# Nanobody mutations at a tryptophan site on a pentapeptide repeat protein

A loop tryptophan offers a broad aromatic surface on the target, a pentapeptide repeat-containing protein from Actinomadura. The site also includes a short helical stretch and several arginines. The binder is a 119-residue nanobody (VHH). All structures and binding effects here are computed estimates that only experiments could confirm.

Target sequence: MSGPDLKGVNLLEANLRRTVLLDSALTGAHLTGADLEHANLANAVLHHANLKGVKLWGASLRGADLRGVIGMSEQQIRAVARVDERTRF

Starting nanobody: QVQLVESGGGLVQAGGSLRLSCAASGILSSDAPRGWYRQAPGKERELVAGINLSSGNTYYADSVKGRFTISRDNAKNTVYLQMNSLKPEDTAVYYCAADGDTDDPIDYWGQGTQVTVSS

The predicted pose of the binder on its target:
Amino acid sequence: MSGPDLKGVNLLEANLRRTVLLDSALTGAHLTGADLEHANLANAVLHHANLKGVKLWGASLRGADLRGVIGMSEQQIRAVARVDERTRF
Amino acid sequence: QVQLVESGGGLVQAGGSLRLSCAASGILSSDAPRGWYRQAPGKERELVAGINLSSGNTYYADSVKGRFTISRDNAKNTVYLQMNSLKPEDTAVYYCAADGDTDDPIDYWGQGTQVTVSS
Repeated sequence: MSGPDLKGVNLLEANLRRTVLLDSALTGAHLTGADLEHANLANAVLHHANLKGVKLWGASLRGADLRGVIGMSEQQIRAVARVDERTRF
Repeated sequence: QVQLVESGGGLVQAGGSLRLSCAASGILSSDAPRGWYRQAPGKERELVAGINLSSGNTYYADSVKGRFTISRDNAKNTVYLQMNSLKPEDTAVYYCAADGDTDDPIDYWGQGTQVTVSS
């Protein structure tokens, strides 16, 4: 894991459009209302992150681990973000 | 080159219905999301509904859940937004959007179609 360690970080309503968060540790991150449109979250670990109101249009979640996330369902995430067979829900 | 053309907007009374259509020309990846944004005067543009053309998974903003339905007709390369139980708060320009499937993604947008809901 070579990405930033952002466990439990408060990113409420943060503007993270197009931000590179590849391989990041985001377990328990507070992302409510954050703008992650087109962000690169490939291989990020988002266990139990709060995604309520998050804008995910066009974000990459290829290989990401989303187990336990709240605020958005698997169906909602798959509708707007890019996932692959490695992406866990 | 991808072009998106919206149709179906108009003036409707509260409680009424409209159906928006978005026809695409050109080639879009089936894994790329298609969707509808709206922008009301003085407000930021918001994603209203999205659909993945390959899986059929859908997304709805909380403000429209239960009232709006996004659907697709892949043979016509067209996405629809059925808007029921319209409220004055739904008044906005509605834009069809498609995510580009590139390393430096480029969103494609329609010209917008006005929806006005009178009380």

Numbering is sequential along each chain and follows no antibody scheme. Mutations always refer to the binder. Each design is built on and compared with the reference, the best design so far.

At the start, binder P33, Y37, L47, A97 and D99 surround the tryptophan, target W57, and binder D107 hydrogen-bonds to it and to target H38. CDR2 lies along the target's helical Q75 to V80, while CDR3 reaches target R82.

## N57R/P105L

N57R in CDR2 with P105L in CDR3 reduces predicted binding. The arginine keeps the asparagine's packing on target Q75, R78 and A79, but brings a positive charge close to R78. The leucine still meets target H38 and adds R18. Charge repulsion is a plausible cause, although the mutations are not tested separately.

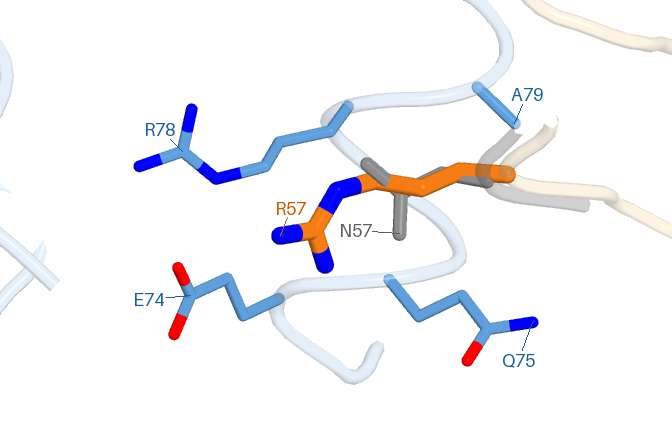
N57R beside target Q75, R78 and A79, with the old side chain gray, the new one orange and target residues blue. Throughout, dashed lines are the polar contacts of just the one model drawn; some don't hold up in repeat predictions, and the text doesn't count them.

## G35I/D101E

With G35I in CDR1 and D101E in CDR3, predicted binding is sharply reduced, and the model finds no reliable pose. In the reference, G35 only grazes target W57, as D101 does target R82. A branched side chain may not fit where glycine sits beside the indole ring.

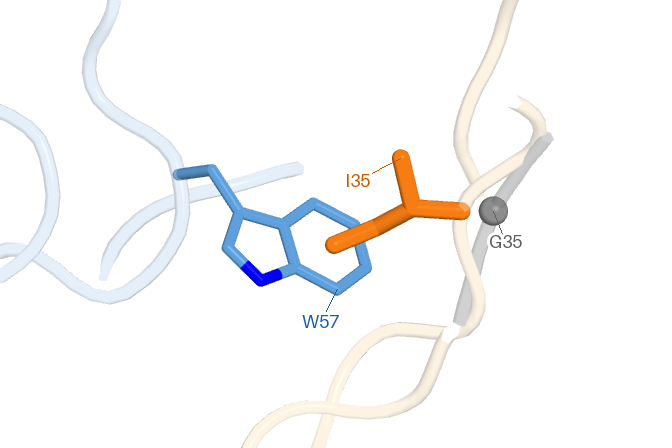
G35I overlaid on the reference pose, next to target W57.

## P33I/N52R

P33I in CDR1 and N52R in CDR2 greatly improve predicted binding. Isoleucine retains the proline's packing on target W57 and V80. Whereas N52 hardly reaches the target, R52 packs on target R78 and hydrogen-bonds to the backbone of R78, A81 and V83. Arginine's length and multiple donors suit such a cluster of carbonyls, which may explain much of the gain.

In CDR3, D101 gains a salt bridge to target R62, and T102 replaces G100 as the backbone hydrogen-bond partner of target R82. This design becomes the reference.

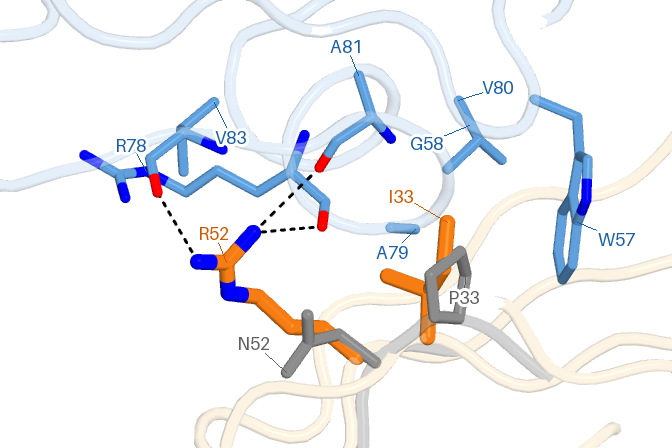
P33I and N52R with target W57, R78, V80, A81 and V83.

## I51R/T58Y

Predicted binding is heavily reduced by the CDR2 pair I51R/T58Y, and no dependable complex emerges. Both original residues only brush the target helix, near A79, so lost contacts explain little. Position 51 usually faces a nanobody's core, where a charge could unsettle the loop.

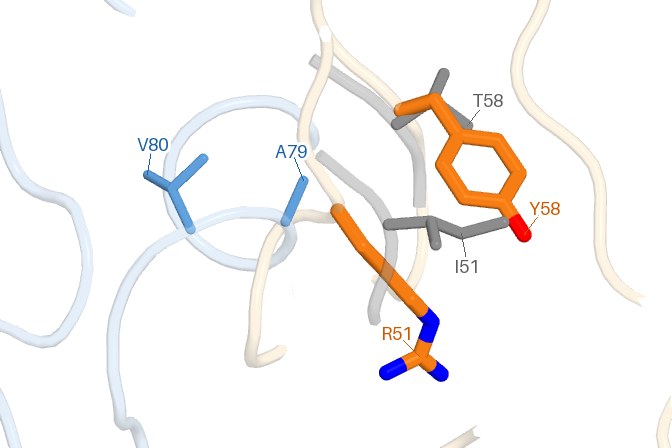
T58Y and I51R superimposed on the reference pose, near target A79 and V80.

## G35K/P105V

G35K/P105V greatly reduces predicted binding and leaves the pose uncertain. The reference has G35 at the edge of target W57 and P105 against target H38. A second poor result with a large residue at 35 suggests limited room, though losing the rigid proline may also matter.

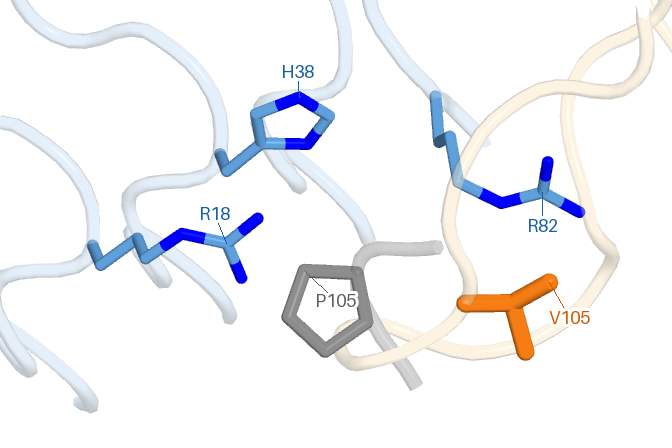
P105V with target R18, H38 and R82.

## I33F/T102M

For I33F/T102M, predicted binding is much reduced, with no trustworthy pose. I33 fits against target W57 and V80, where a rigid phenyl ring may be too bulky. T102 binds target R82 through its backbone, which methionine could in principle also do.

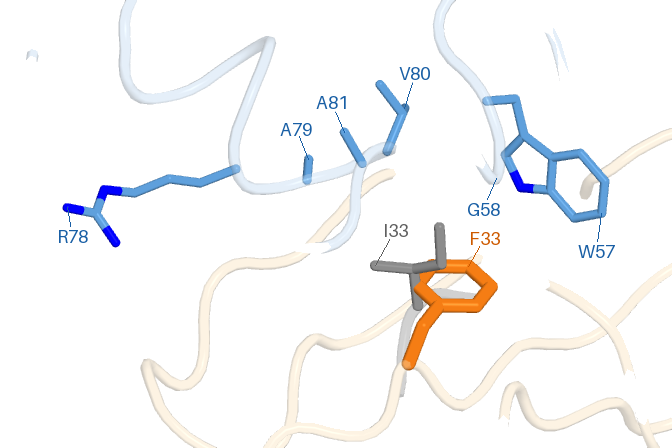
I33F amid target W57, A79, V80 and A81.

## R52H/D101V

Combining R52H with D101V reduces predicted binding severely, and the binder cannot be placed with confidence. Histidine is probably too short to reproduce the bonds from R52 to the backbone of target R78, A81 and V83. Valine cannot form the salt bridge from D101 to target R62. Either loss could be responsible.

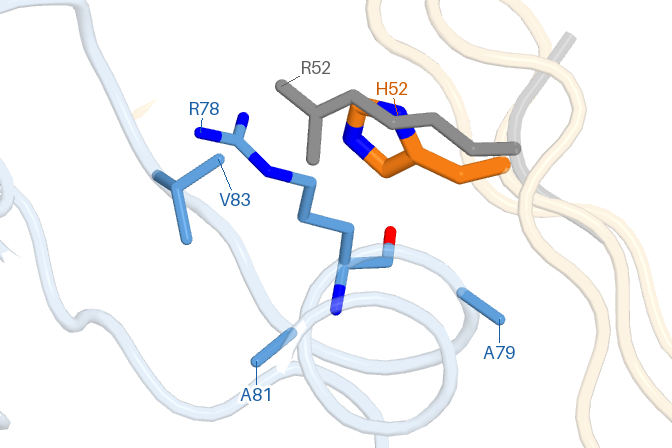
R52H laid onto the reference pose, with target R78, A81 and V83.

## I51V/T102D

I51V/T102D gives reduced predicted binding. Valine, like isoleucine, scarcely meets target A79. D102 trades the threonine's backbone bond to target R82 for salt bridges with R62 and R82.

However, binder D101 loses its bridge to R62, R52 its bond to target V83, and P105 its packing on target H38. Binder R45 also approaches the like-charged target R17. These shifts appear to outweigh the new charge pairs.

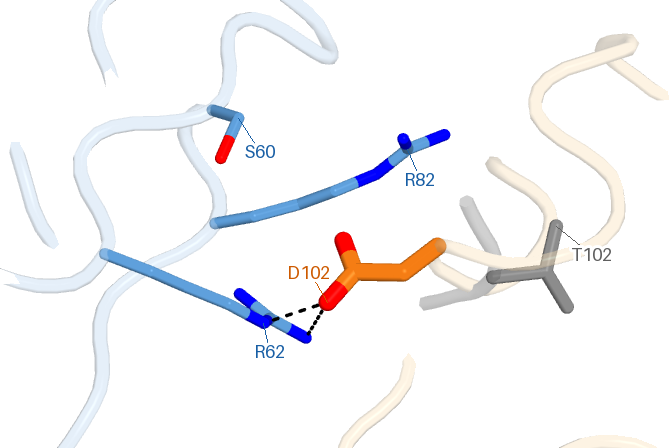
T102D with target S60, R62 and R82.

## A98P/D107F

The CDR3 mutations A98P/D107F leave predicted binding far reduced and the pose unresolved. A98 makes only glancing contact with target W57, but D107 packs on and hydrogen-bonds to both target H38 and W57. Phenylalanine cannot supply those bonds, and proline may distort the base of the loop.

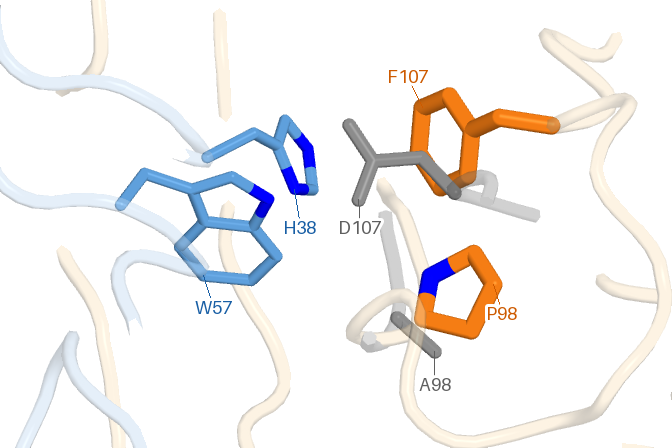
D107F and A98P overlaid on the reference pose, beside target H38 and W57.

## Y59H/I106V

Predicted binding is reduced with Y59H in CDR2 and I106V in CDR3. Tyrosine spans target M72, Q76 and V80, whereas the smaller histidine reaches only V80. Position 106 loses its faint contact with target R82, and binder R52 its bond to target V83. Poorer coverage of the helix is a likely contributor.

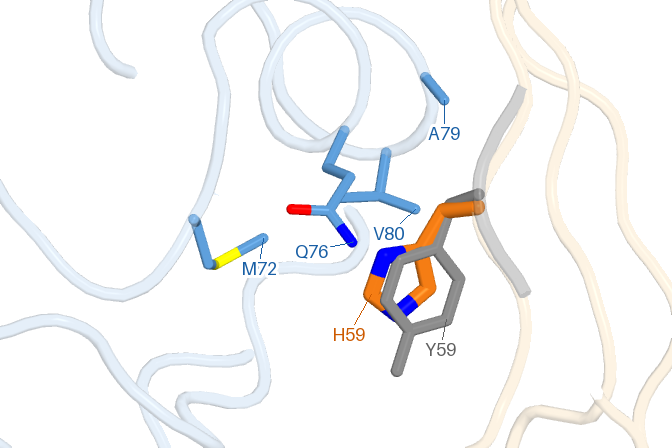
Y59H with target M72, Q76 and V80.

## D99Y/D101Y

D99Y/D101Y, both in CDR3, reduces predicted binding. Y99 packs on target W57, G58 and R82 and bonds to the backbone of V80, but gives up the aspartate's salt bridge to R82. Y101 loses the bridge to target R62 and finds no lasting partner.

Binder I33 and P105 gain some packing, while R52 loses its packing on target R78 and its bond to V83. The added aromatic surface seems not to repay these losses.

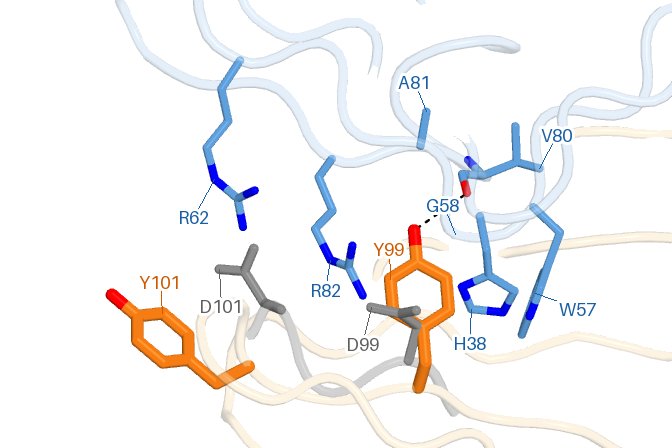
D99Y and D101Y with target W57, G58, R62, V80 and R82.

## R52K/D99Y

Under R52K/D99Y, predicted binding is strongly reduced and no convincing pose remains. Tyrosine again removes the bridge from D99 to target R82, but the previous design kept a pose with it, so suspicion falls on R52K. Lysine preserves the charge yet lacks the flat guanidinium group that spans the backbone of target R78, A81 and V83.

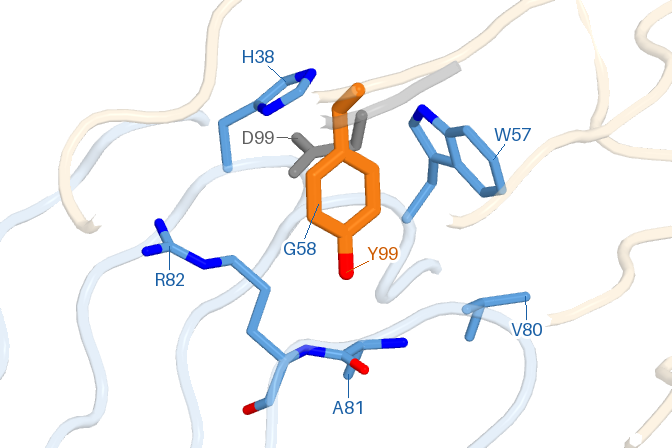
D99Y near target W57, G58, V80 and R82.

## N57D/D99V

N57D/D99V improves predicted binding. Binder D57 keeps the packing on target Q75 and R78, drops A79, and places a negative charge near R78. V99 forfeits the salt bridge to target R82 but extends its packing from target W57 to H38 and G58.

Binder P105 shifts from target H38 to R82, and R52 now lies close to the positive charge of target R78. A better charge match at 57, broader packing at 99, or both may account for the gain. Both mutations enter the reference.

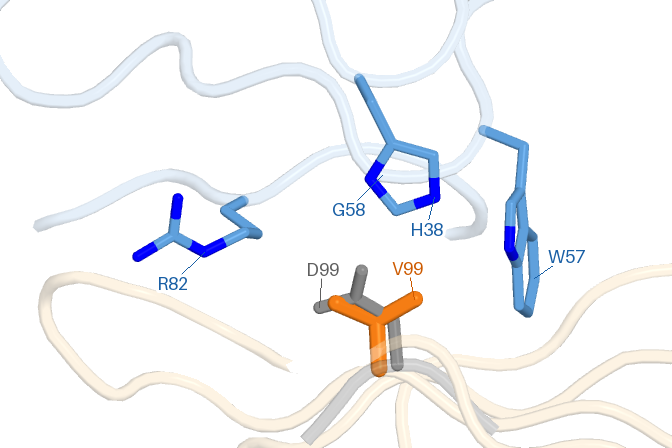
D99V with target H38, W57, G58 and R82.

## T58L/T102Q

With T58L/T102Q, predicted binding is essentially unchanged, so the reference stays. Leucine, like threonine, only skims the target helix. Q102 keeps the backbone bond to target R82, packs on that residue and bonds to the backbone of V83.

Binder D57 gains a salt bridge to target R78, and I33 reaches A79. In exchange, R52 loses its bonds to target A81 and V83, and V99 leaves H38. The gains and losses apparently cancel.

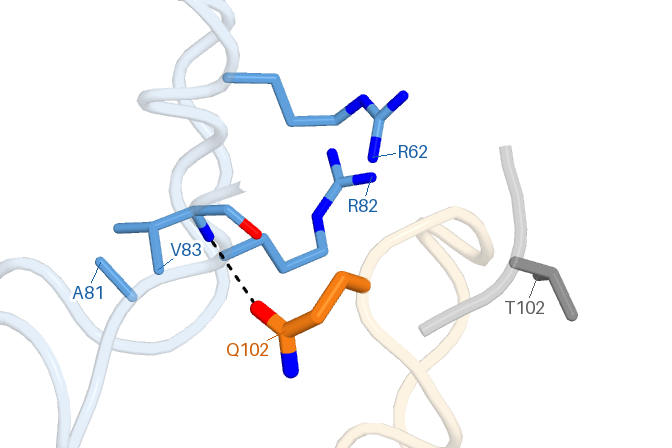
T102Q with target R62, R82 and V83, the reference binder laid onto the new pose.

## R52D/T102Q

R52D/T102Q reduces predicted binding by a wide margin. The short aspartate cannot donate the arginine's backbone hydrogen bonds and hardly contacts target R78 and A79. Q102 moves from target R82 to R62, and binder L47, V99 and P105 each lose some packing. Since T102Q is tolerated in the previous design, R52D is the likelier cause, even though it removes a like-charge pairing with R78.

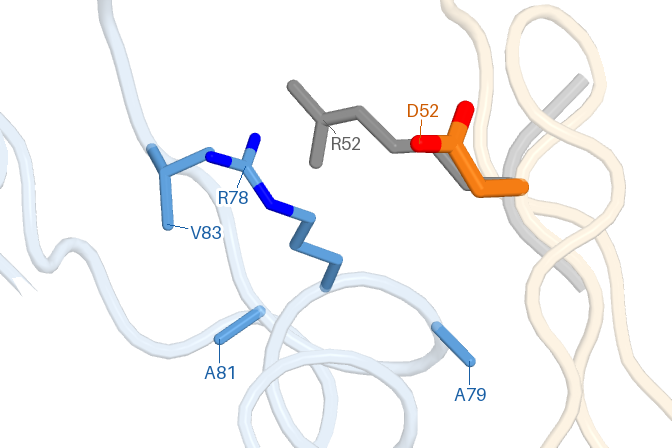
R52D beside target R78, A79, A81 and V83.

## R52Y/D103Q

Predicted binding is greatly reduced for R52Y/D103Q, which yields no credible pose. Tyrosine is unlikely to match the arginine's bonds to the target backbone. Glutamine also removes the salt bridge that CDR3 residue D103 makes with target R62 in the reference, so both mutations may contribute.

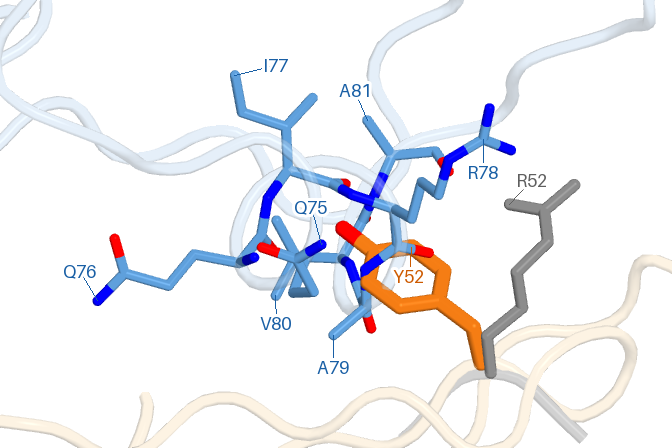
R52Y superimposed on the reference pose, along target Q75 to A81.

## V99Q/T102D

V99Q/T102D improves predicted binding and becomes the reference. Glutamine gives up the valine's packing on target H38 and G58, stays on W57, and adds a hydrogen bond to the backbone of V80. D102 replaces its backbone bond to target R82 with a salt bridge and packs on R62.

The backbones of binder G100 and D101 now bond to R82, and I33 reaches target A79. Binder R52 loses its bond to target V83, and L47 and D107 lose some packing. T102D earlier accompanied a decline, so its value may depend on the surrounding residues.

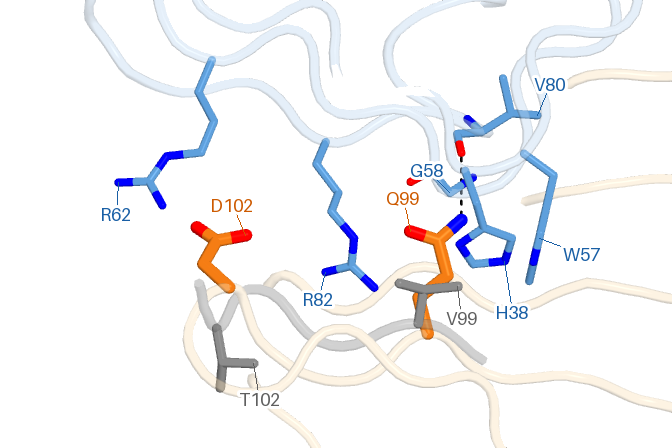
V99Q and T102D with target W57, R62, V80 and R82.

## Final design and target preferences

The best design carries P33I/N52R/N57D/D99Q/T102D. Its predicted binding is greatly improved over the start, and its interface is modelled with confidence.

Final nanobody: QVQLVESGGGLVQAGGSLRLSCAASGILSSDAIRGWYRQAPGKERELVAGIRLSSGDTYYADSVKGRFTISRDNAKNTVYLQMNSLKPEDTAVYYCAAQGDDDDPIDYWGQGTQVTVSS

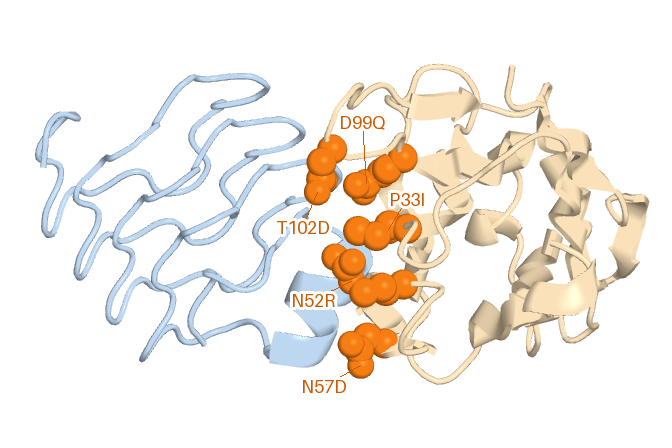
The final complex, with the target pale blue, the binder pale orange and side chains that differ from the start as orange spheres.

Because mutations come in pairs, individual preferences are inferences. Around target W57 and V80, the predictions favor a medium aliphatic residue at binder 33, supported by Y37, L47 and A97. They favor glutamine at 99, which combines packing with a backbone bond, and aspartate at 107 to hydrogen-bond with target H38 and W57.

Along the helix, the clearest preference is arginine at binder 52, bonding to the backbone of target R78 and A81. Tyrosine at 59 covers target M72, Q76 and V80. The target's arginines are best met by acidic residues, with binder D57 near R78 and D102 near R62 and R82, while the CDR3 backbone also holds R82.

The predictions disfavor replacing binder R52, even with lysine, and placing large side chains at 35, phenylalanine at 33 or 107, or arginine at 51 or 57. New contacts tend not to help when they cost existing ones.